How can a small protein hold on to a patch of loops and helices where oily side chains lie among charged ones? It has to cover the nonpolar surface without stranding polar groups away from water. The target here is N-(5'-phosphoribosyl)anthranilate isomerase from Actinokineospora, and the binder is a 93-residue minibinder. Every structure and outcome below comes from computation, not from experiment.

Target sequence: MSEVLVKVCGATRAADLTALHGVDLVGLWWGVRGGHADLSRSAFVELAARGGPEPVMVTFADDVSELARASGVRWVQLHGFQSPKTVGELKEAGLTVVKALHFQDGTCVEGPLVGAYERAGADMFVLDRVGPDGALGSTGKVLSESAVLGIADRLSQPFLLSGGVSPHNADAFRAVRRHPRFVGVDVDTGCRDRRGRIDRDRVGALVAGWRR

Starting binder: MKRFEVELDGDGEFPVEATVYKKDDRWYIDIVMRRSDDDEIEADFEAKNKEELKKKVKQAIKLAKKIFNREEPNSEITVDVTWDFDDIEEEEE

Predicted starting complex, target first:
Amino acid sequence: MSEVLVKVCGATRAADLTALHGVDLVGLWWGVRGGHADLSRSAFVELAARGGPEPVMVTFADDVSELARASGVRWVQLHGFQSPKTVGELKEAGLTVVKALHFQDGTCVEGPLVGAYERAGADMFVLDRVGPDGALGSTGKVLSESAVLGIADRLSQPFLLSGGVSPHNADAFRAVRRHPRFVGVDVDTGCRDRRGRIDRDRVGALVAGWRR
Amino acid sequence: MKRFEVELDGDGEFPVEATVYKKDDRWYIDIVMRRSDDDEIEADFEAKNKEELKKKVKQAIKLAKKIFNREEPNSEITVDVTWDFDDIEEEEE
């Protein structure tokens, strides 16, 4: 029996990390220009060193292997329009590489290059919705199950479901959850309180709801 | 299996080289979009007919432009996919 992975994205404070009971992965943002949770280099290194869930560098940048090494972060999530070549370079550097696949109007933007990303060595995908104006992770809107399955059937690597995932909507994704390559969820807004802070009770509900 | 090389235009910004073939009632394309020796993207995909193939090629070229420019442009891309051949036979292996 495999347990559903839970990733919480966009931690910005040490207190955020203490709220992540039961969480497997935490997204720390570097080089996410204009992102609500983008970190300075020093803040990234400090938060990556605190322990708890496995840190994942979430980035729009290409040349991040030096920072990954300096911070001890072993996972990089490429959330921009980085090329398959970037995937290969990070894999050569010994990193675990996650590539975001973005949905816009029911269509996966990176769809034509899924095979290229896999051949370059991508270890995992995150299936996410593009926000208004191309904003990263801010809408809270949920991807349709049929759109997710359309791309998931083409993957040979595991994927995390993102884009409006909440503690309470696992039942809306029964077919996605049964898909052989589904391994978990990546949540930004669905585990935050009204002030946008990562909330311990919502995190607990997220873990309970998706692991049942 | 018959393969055809196709000349494509990457919106005037980069050469696009492709090999198109048909197998088991589906169309396939191997495509290379190259801006320089250090900037190339290889892709392959399938489609149920020529119209769907052309649509996917346009999507791939548009995506390659985003990747090569490393920007978030709203630029329009016009791709004219012109086939140099009139017939393609099913692949036999």
């Amino acid at each position: 029996m495999s347990e559903v992975l839970v990733k919480v994205c966009g931690a910005t404070r040490a207190a955020d990390l203490t709220a992540l009971h039961g969480v497997d992965l935490v997204g720390l943002w570097w080089g996410v220009r204009g992102g609500h949770a983008d970190l300075s280099r020093s803040a990234f290194v400090e938060l990556a060193a605190r322990g708890g869930p496995e840190p994942v560098m979430v980035t729009f940048a290409d040349d991040v292997s030096e920072l990954a090494r300096a911070s001890g972060v072993r996972w990089v999530q490429l959330h921009g329009f980085q090329s398959p070549k970037t995937v290969g370079e990070l894999k050569e550097a010994g990193l675990t590489v996650v590539k975001a696949l973005h949905f816009q109007d029911g269509t996966c933007v990176e769809g034509p290059l899924v095979g290229a990303y896999e051949r370059a060595g991508a270890d995992m995908f995150v299936l996410d919705r593009v926000g208004p104006d191309g904003a990263l992770g801010s809408t809270g809107k949920v991807l349709s199950e049929s759109a997710v399955l359309g791309i998931a059937d083409r993957l040979s690597q595991p994927f995390l479901l993102s884009g409006g995932v909440s503690p309470h909507n696992a039942d809306a994704f029964r077919a996605v959850r049964r898909h052989p390559r589904f391994v978990g969820v990546d949540v930004d807004t669905g585990c935050r309180d009204r002030r946008g802070r990562i909330d311990r009770d919502r995190v607990g509900a997220l873990v309970a709801g998706w692991r049942r | 299996m018959k393969r055809f090389e196709v000349e494509l235009d990457g919106d005037g910004e980069f050469p696009v080289e492709a090999t198109v073939y048909k197998k088991d009632d589906r169309w396939y394309i191997d495509i290379v979009m190259r801006r320089s020796d250090d900037d190339e993207i290889e892709a392959d995909f399938e489609a149920k007919n020529k119209e769907e193939l052309k649509k996917k090629v346009k999507q791939a070229i548009k995506l390659a432009k985003k990747i090569f420019n490393r920007e978030e442009p709203n630029s329009e891309i016009t791709v004219d996919v012109t086939w140099d051949f009139d017939d393609i036979e099913e692949e036999e292996e």

Each candidate makes substitutions in the working design, the best binder so far, and is compared with it.

Q: Does the Asp11Tyr, Glu40Tyr, Arg70Lys candidate improve binding?

A: No; predicted binding is neither better nor worse, so the starting binder stays. Binder positions 11 and 40 make no lasting target contact before or after. In a binder loop, Lys70 keeps the salt bridge that arginine makes with the target's Asp62, suggesting that either positive side chain can serve.

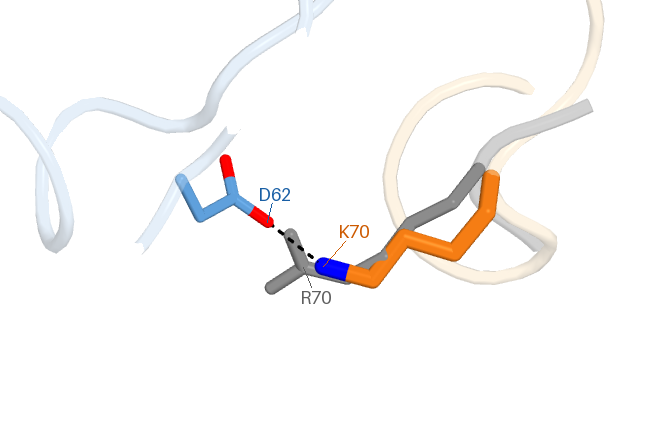
Arg70Lys beside the target's Asp62, with the old side chain gray, the new one orange and target residues blue. Throughout, dashed lines are the polar contacts of just the one model drawn; the discussion ignores those that don't recur across predictions.

Q: Should Ala43Glu go into affinity maturation?

A: Yes; it is predicted to boost binding and enters the working design. On the binder's fourth strand, alanine only grazes the target's Pro112, Leu113 and Arg119. Glutamate rests against Leu113 and Gly115, hydrogen-bonds to the Ala116 backbone and forms a salt bridge with Arg119. The binder's Glu42 also gains a backbone hydrogen bond to Arg119. A longer, acidic side chain plausibly suits this positive spot.

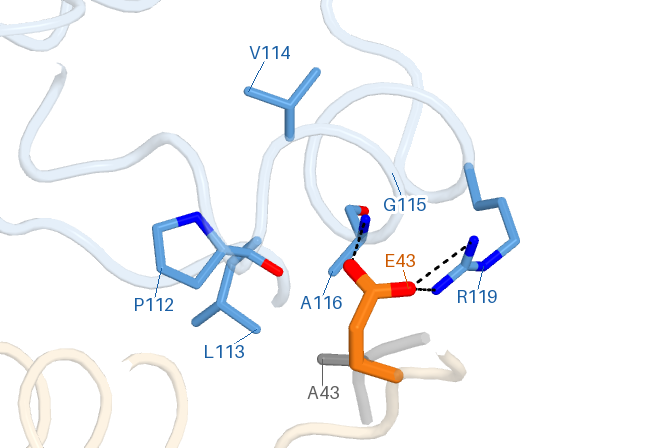
Ala43Glu with the target's Pro112 through Ala116 and Arg119.

Q: Is it true that Ile29Ala would leave binding unaffected?

A: Yes, essentially unaffected in the prediction, and it is not kept. Neither side chain at this third-strand position engages the target, although some contacts shift elsewhere.

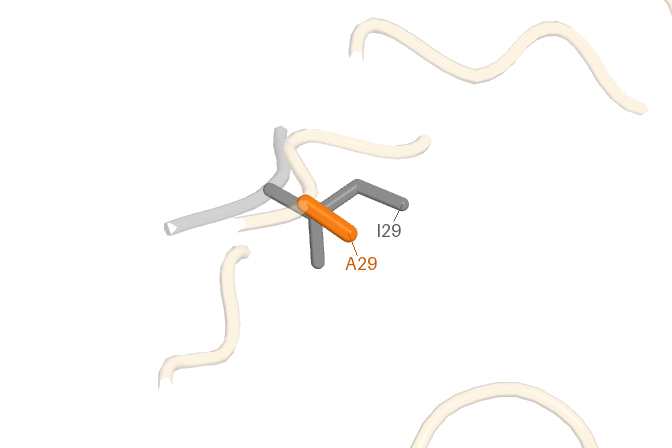
Ile29Ala, with no target residue near enough to draw.

Q: Does Gln59Glu damage the interface?

A: No, predicted binding holds, and the working design is unchanged. Gln59, in the binder's helix, leans on the target's Pro112, whereas glutamate only brushes it. That contact seems to matter little.

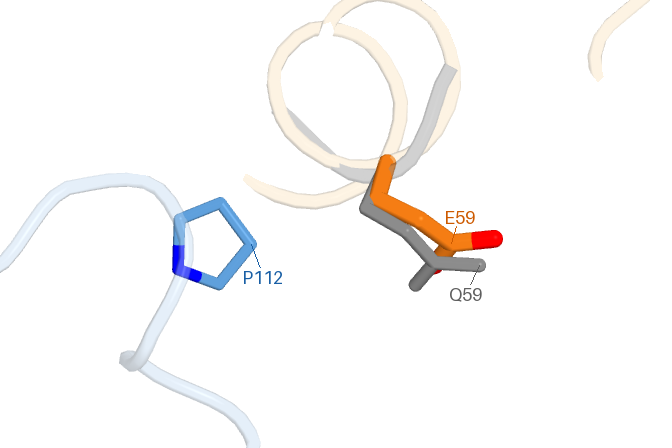
Gln59Glu beside the target's Pro112.

Q: Is Ile67Val an improvement?

A: No, it is a large predicted regression. Ile67, further along the binder's helix, lies against the target's Phe81 and Ser83. Valine, shorter by one carbon, keeps Ser83 but loses Phe81, and the binder's Lys66 loses the target's Val109. The fit here probably depends on isoleucine's particular size and shape.

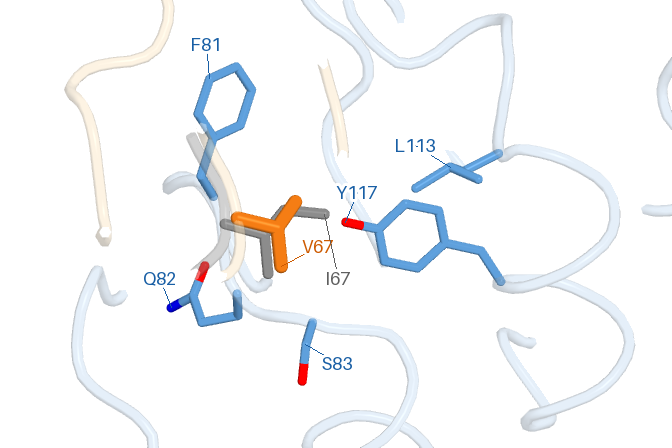
Ile67Val with the target's Phe81, Gln82, Ser83, Leu113 and Tyr117.

Q: Should Ile41Ala, Gln59Glu and Glu72Phe go forward together?

A: No; they are predicted to undermine binding badly, and the binder cannot be placed reliably. In the working design, Ile41 on the fourth strand covers the target's Pro84 and Leu113, while loop residue Glu72 skims Phe81. Gln59Glu alone is neutral, so suspicion falls on the lost hydrophobic bulk at 41 or the new ring at 72.

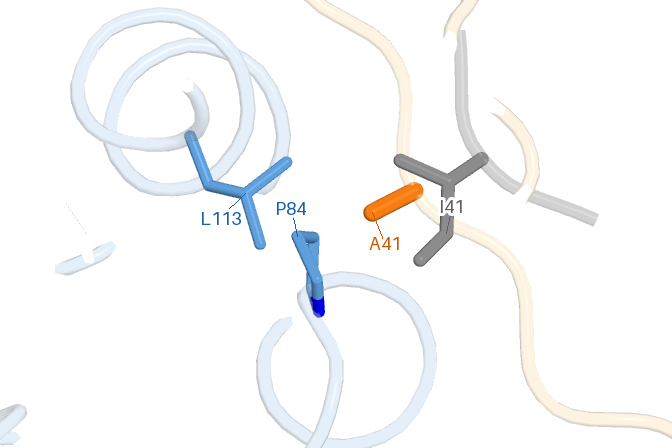
Ile41Ala with the target's Pro84 and Leu113.

Q: Would Glu43Tyr leave binding unaffected?

A: No, predicted binding drops steeply, with no dependable model of the complex. Tyrosine cannot reproduce glutamate's salt bridge with the target's Arg119, and its ring may be too bulky for the space beside Leu113 and Gly115.

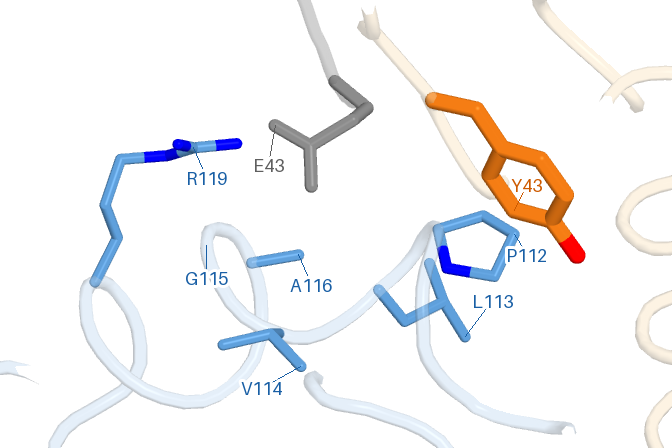
Glu43Tyr with the target's Pro112 through Ala116 and Arg119.

Q: Can you tell me whether Pro73Leu damages the interface?

A: It is predicted to benefit binding instead, and it joins Glu43 in the working design. Pro73, in the loop after the binder's helix, touches the target's Phe81 and Val130. Leucine keeps these and reaches Val109 and Leu136, while the binder's Asn74 gains a hydrogen bond to the target's Asp133 backbone. A longer nonpolar side chain probably fills this oily patch better.

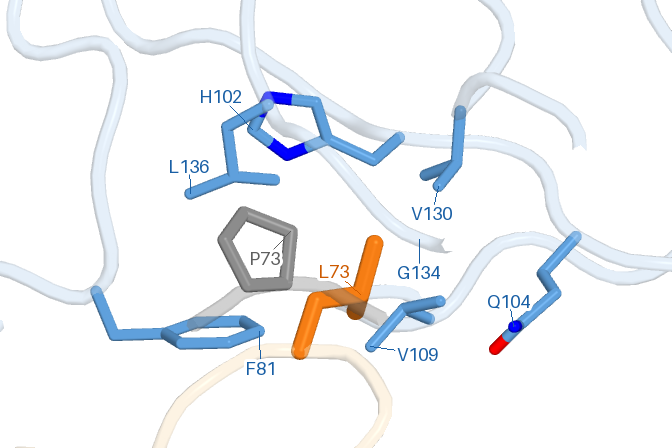
Pro73Leu with the target's Phe81, His102, Gln104, Val109, Val130, Gly134 and Leu136.

Q: Does combining Glu43Ala, Ala64Ile and Asn74Lys improve binding?

A: No, it is a predicted regression. Ala43 gives up the salt bridge to the target's Arg119 and the hydrogen bonds to its backbone. Ile64, in the binder's helix, makes fuller contact with the target's Leu113, while Lys74 touches Asp133 without asparagine's hydrogen bond. This candidate cannot separate their effects.

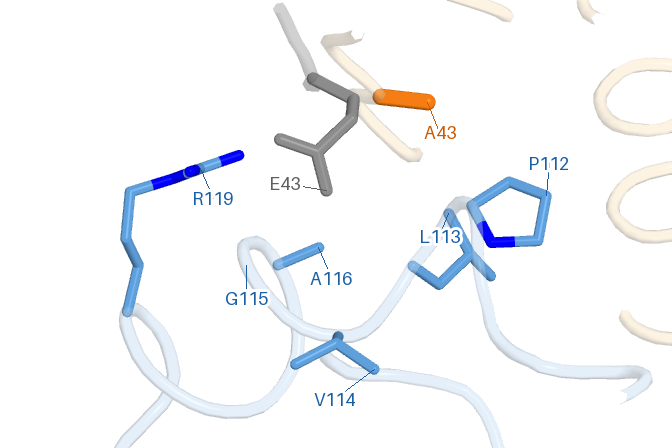
Glu43Ala with the target's Pro112 through Ala116 and Arg119.

Q: Is Asn69Gln worth carrying forward?

A: No; it weakens predicted binding. Neither amide at this helix position holds a target contact, and the binder's Leu73 even gains one with the target's His102. The contacts do not explain the loss.

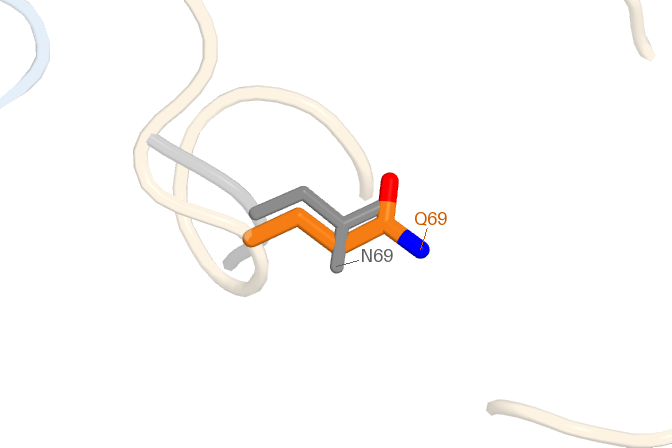
Asn69Gln, with no target residue near enough to draw.

Q: Would binding be unaffected by Ile67Leu, Arg70Pro and Glu71Arg?

A: No, it falls sharply in the prediction, and no trustworthy binding arrangement emerges. Leucine reshapes the side chain facing the target's Ser83, proline removes the charge that pairs with Asp62, and arginine reverses a charge near Phe81. Any of these could contribute.

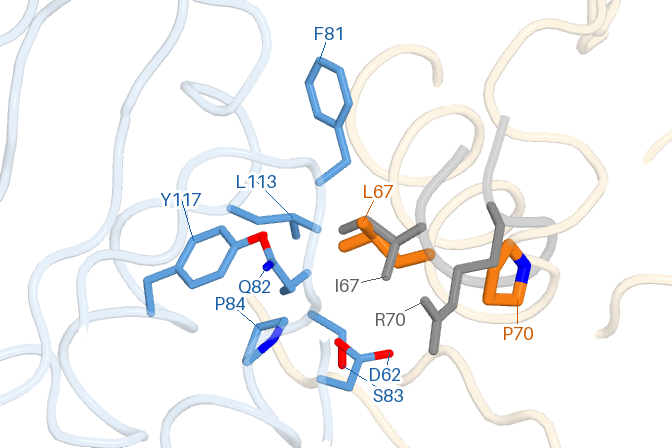
Ile67Leu and Arg70Pro with the target's Asp62, Phe81 through Pro84, Leu113 and Tyr117.

Q: Do Glu43Ala, Ile67Lys and Arg70Lys damage the interface?

A: Yes, predicted binding suffers greatly, and the binder's position becomes uncertain. Lys70 was tolerated earlier, and the starting binder docks with Ala43. The likeliest cause is therefore Lys67, which puts a charge where isoleucine sits near the target's Phe81 and Ser83, though it is not tested alone.

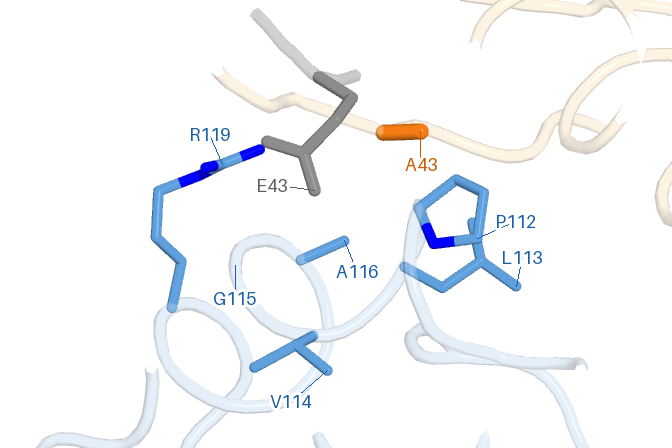
Glu43Ala near the target's Pro112 through Ala116 and Arg119.

Q: Are Phe45Tyr, Ile67Leu and Glu71Gln an improvement together?

A: No, they give a large predicted regression. On the fourth strand, Tyr45 trades phenylalanine's nonpolar contact with the target's Pro112 for a hydrogen bond to its backbone. Leu67 meets the target's Phe81 and Ser83, and position 71 still only grazes Phe81. These contacts reveal no clear cause, although every candidate that replaces Ile67 has fared badly.

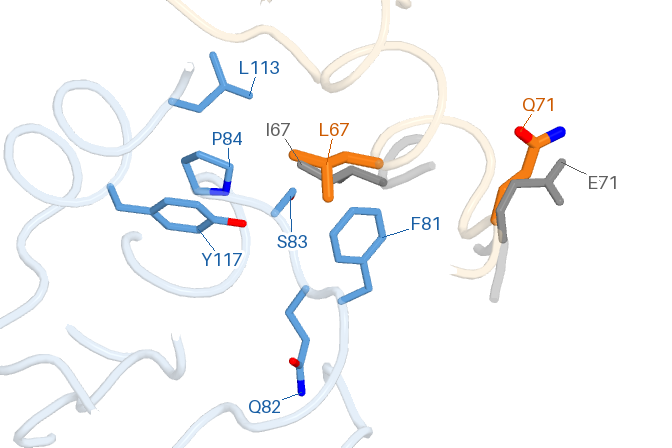
Ile67Leu and Glu71Gln with the target's Phe81 through Pro84, Leu113 and Tyr117.

Q: Should Glu43Ala go forward on its own?

A: It is optional; predicted binding seems unaffected, and Glu43 stays. Alanine loses glutamate's polar contacts, but the binder's Asp44 takes up a salt bridge with the target's Arg119, perhaps compensating. Glutamate's earlier advantage thus seems to depend on the rest of the design. The losses in the combinations containing Ala43 probably involve their other substitutions.

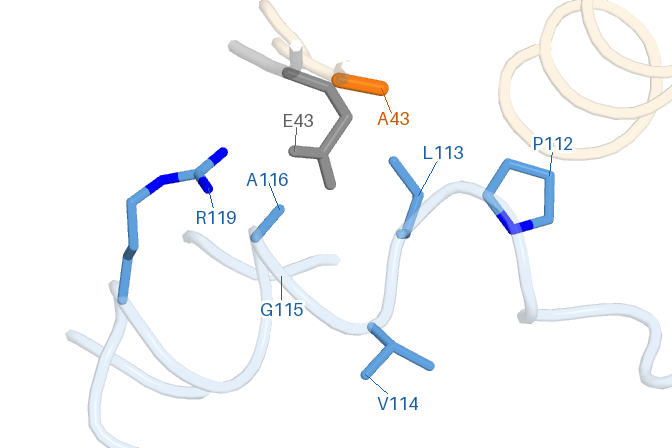
Glu43Ala alongside the target's Pro112 through Ala116 and Arg119.

Q: Is it true that Asp39Glu, Glu43Lys and Leu63Glu would leave binding unaffected?

A: No, predicted binding plunges, and the complex cannot be modelled with confidence. Asp39 ordinarily touches the target's Lys85, and glutamate retains its charge. Lys43, however, would face the target's positive Arg119. Glu63 would put a charge where the binder's helix nestles leucine among the target's Phe81, Val109, Glu110, Pro112 and Leu113. Either mismatch could be responsible.

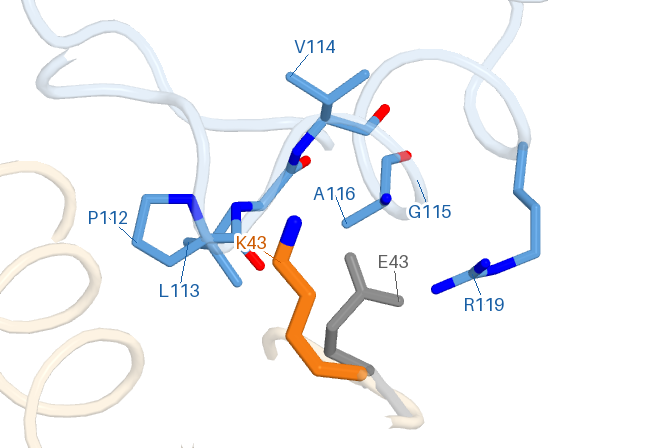
Glu43Lys laid onto the earlier design's pose, with the target's Pro112 through Ala116 and Arg119.

Q: Does Ile41Val harm the interface?

A: Yes, predicted binding suffers heavily. Isoleucine spans the target's Pro84 and Leu113, but valine reaches only Leu113. The binder's Asn74 also loses its hydrogen bond to the target. Along with the candidate containing Ala41, this suggests that the position needs isoleucine's full length.

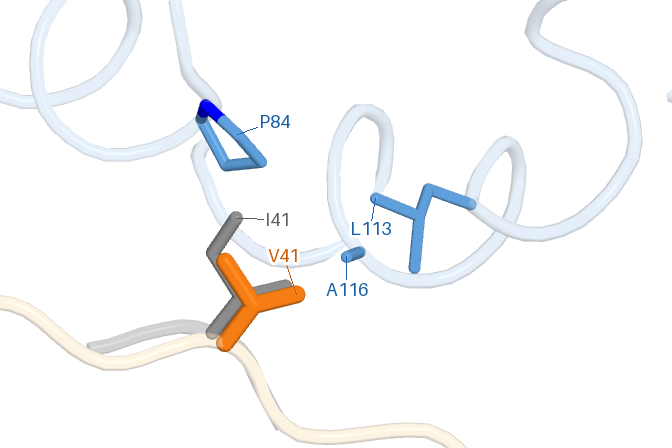
Ile41Val with the target's Pro84, Leu113 and Ala116.

Q: Does Glu43Arg improve binding?

A: No, it is a large predicted regression. The binder docks differently, with Arg43 forming a salt bridge to the target's Glu54 while lying against the target's like-charged Arg74. Repulsion from Arg119 and added bulk may disfavor the original arrangement, so the new salt bridge is no sign of progress.

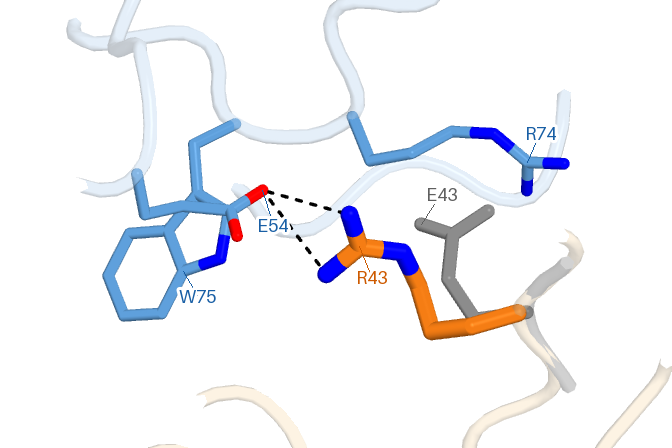
Glu43Arg with the old binder laid onto the new pose, beside the target's Glu54, Arg74 and Trp75.

Q: Should Gln59Ser, Glu71Ala and Glu92Gly go into affinity maturation?

A: Yes; together they boost predicted binding and enter the working design. Ser59 settles against the target's Pro112, which glutamine by now only brushes. Ala71 still skims Phe81, and position 92 stays clear of the target. The binder's Leu73 exchanges the target's Val109 for Phe60, Gly80 and His102. Smaller side chains may permit a closer fit, but no single substitution can be credited.

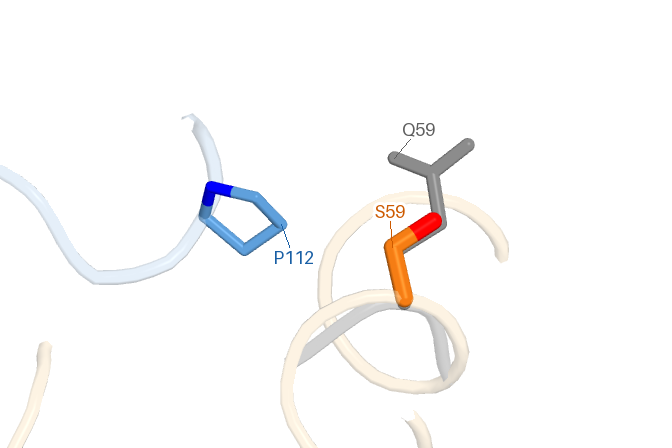
Gln59Ser beside the target's Pro112.

This candidate is the best overall. It carries Ala43Glu, Gln59Ser, Glu71Ala, Pro73Leu and Glu92Gly, has a confidently modelled interface, and is predicted to bind far better than the starting binder.

Final binder: MKRFEVELDGDGEFPVEATVYKKDDRWYIDIVMRRSDDDEIEEDFEAKNKEELKKKVKSAIKLAKKIFNRAELNSEITVDVTWDFDDIEEEGE

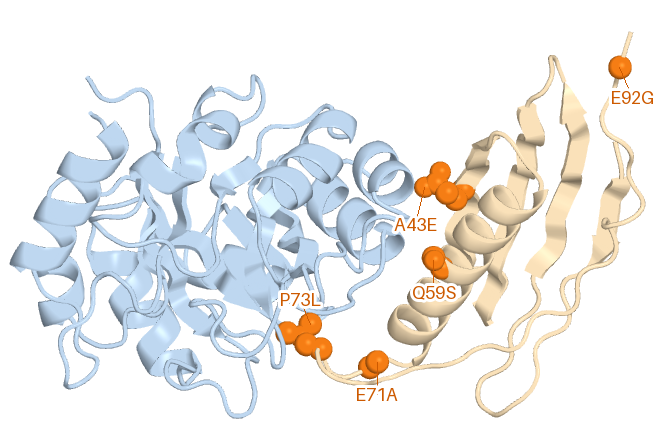
The whole final complex, with the target pale blue, the binder pale orange and side chains that differ from the start as orange spheres.

Q: What does this target want from a binder?

A: The predictions favor closely fitted nonpolar side chains over the target's Phe81, Pro84, Pro112 and Leu113. In the binder, that means isoleucine at 41 and 67, where even valine is costly, and leucine at 73. Leu63 and Phe45 also belong to this surface, though they are changed only in combinations.

For the charged contacts, the predictions favor a binder acid near the target's Arg119, either Glu43 or Asp44 when 43 is alanine. Arginine or lysine at 70 pairs with the target's Asp62. Small residues at 59 and 71 feature in the best design, without being tested separately.

The predictions argue against shortening either isoleucine, placing a bulky or positive side chain at 43, lengthening Asn69 to glutamine and, less certainly, introducing a charge at 63 or 67.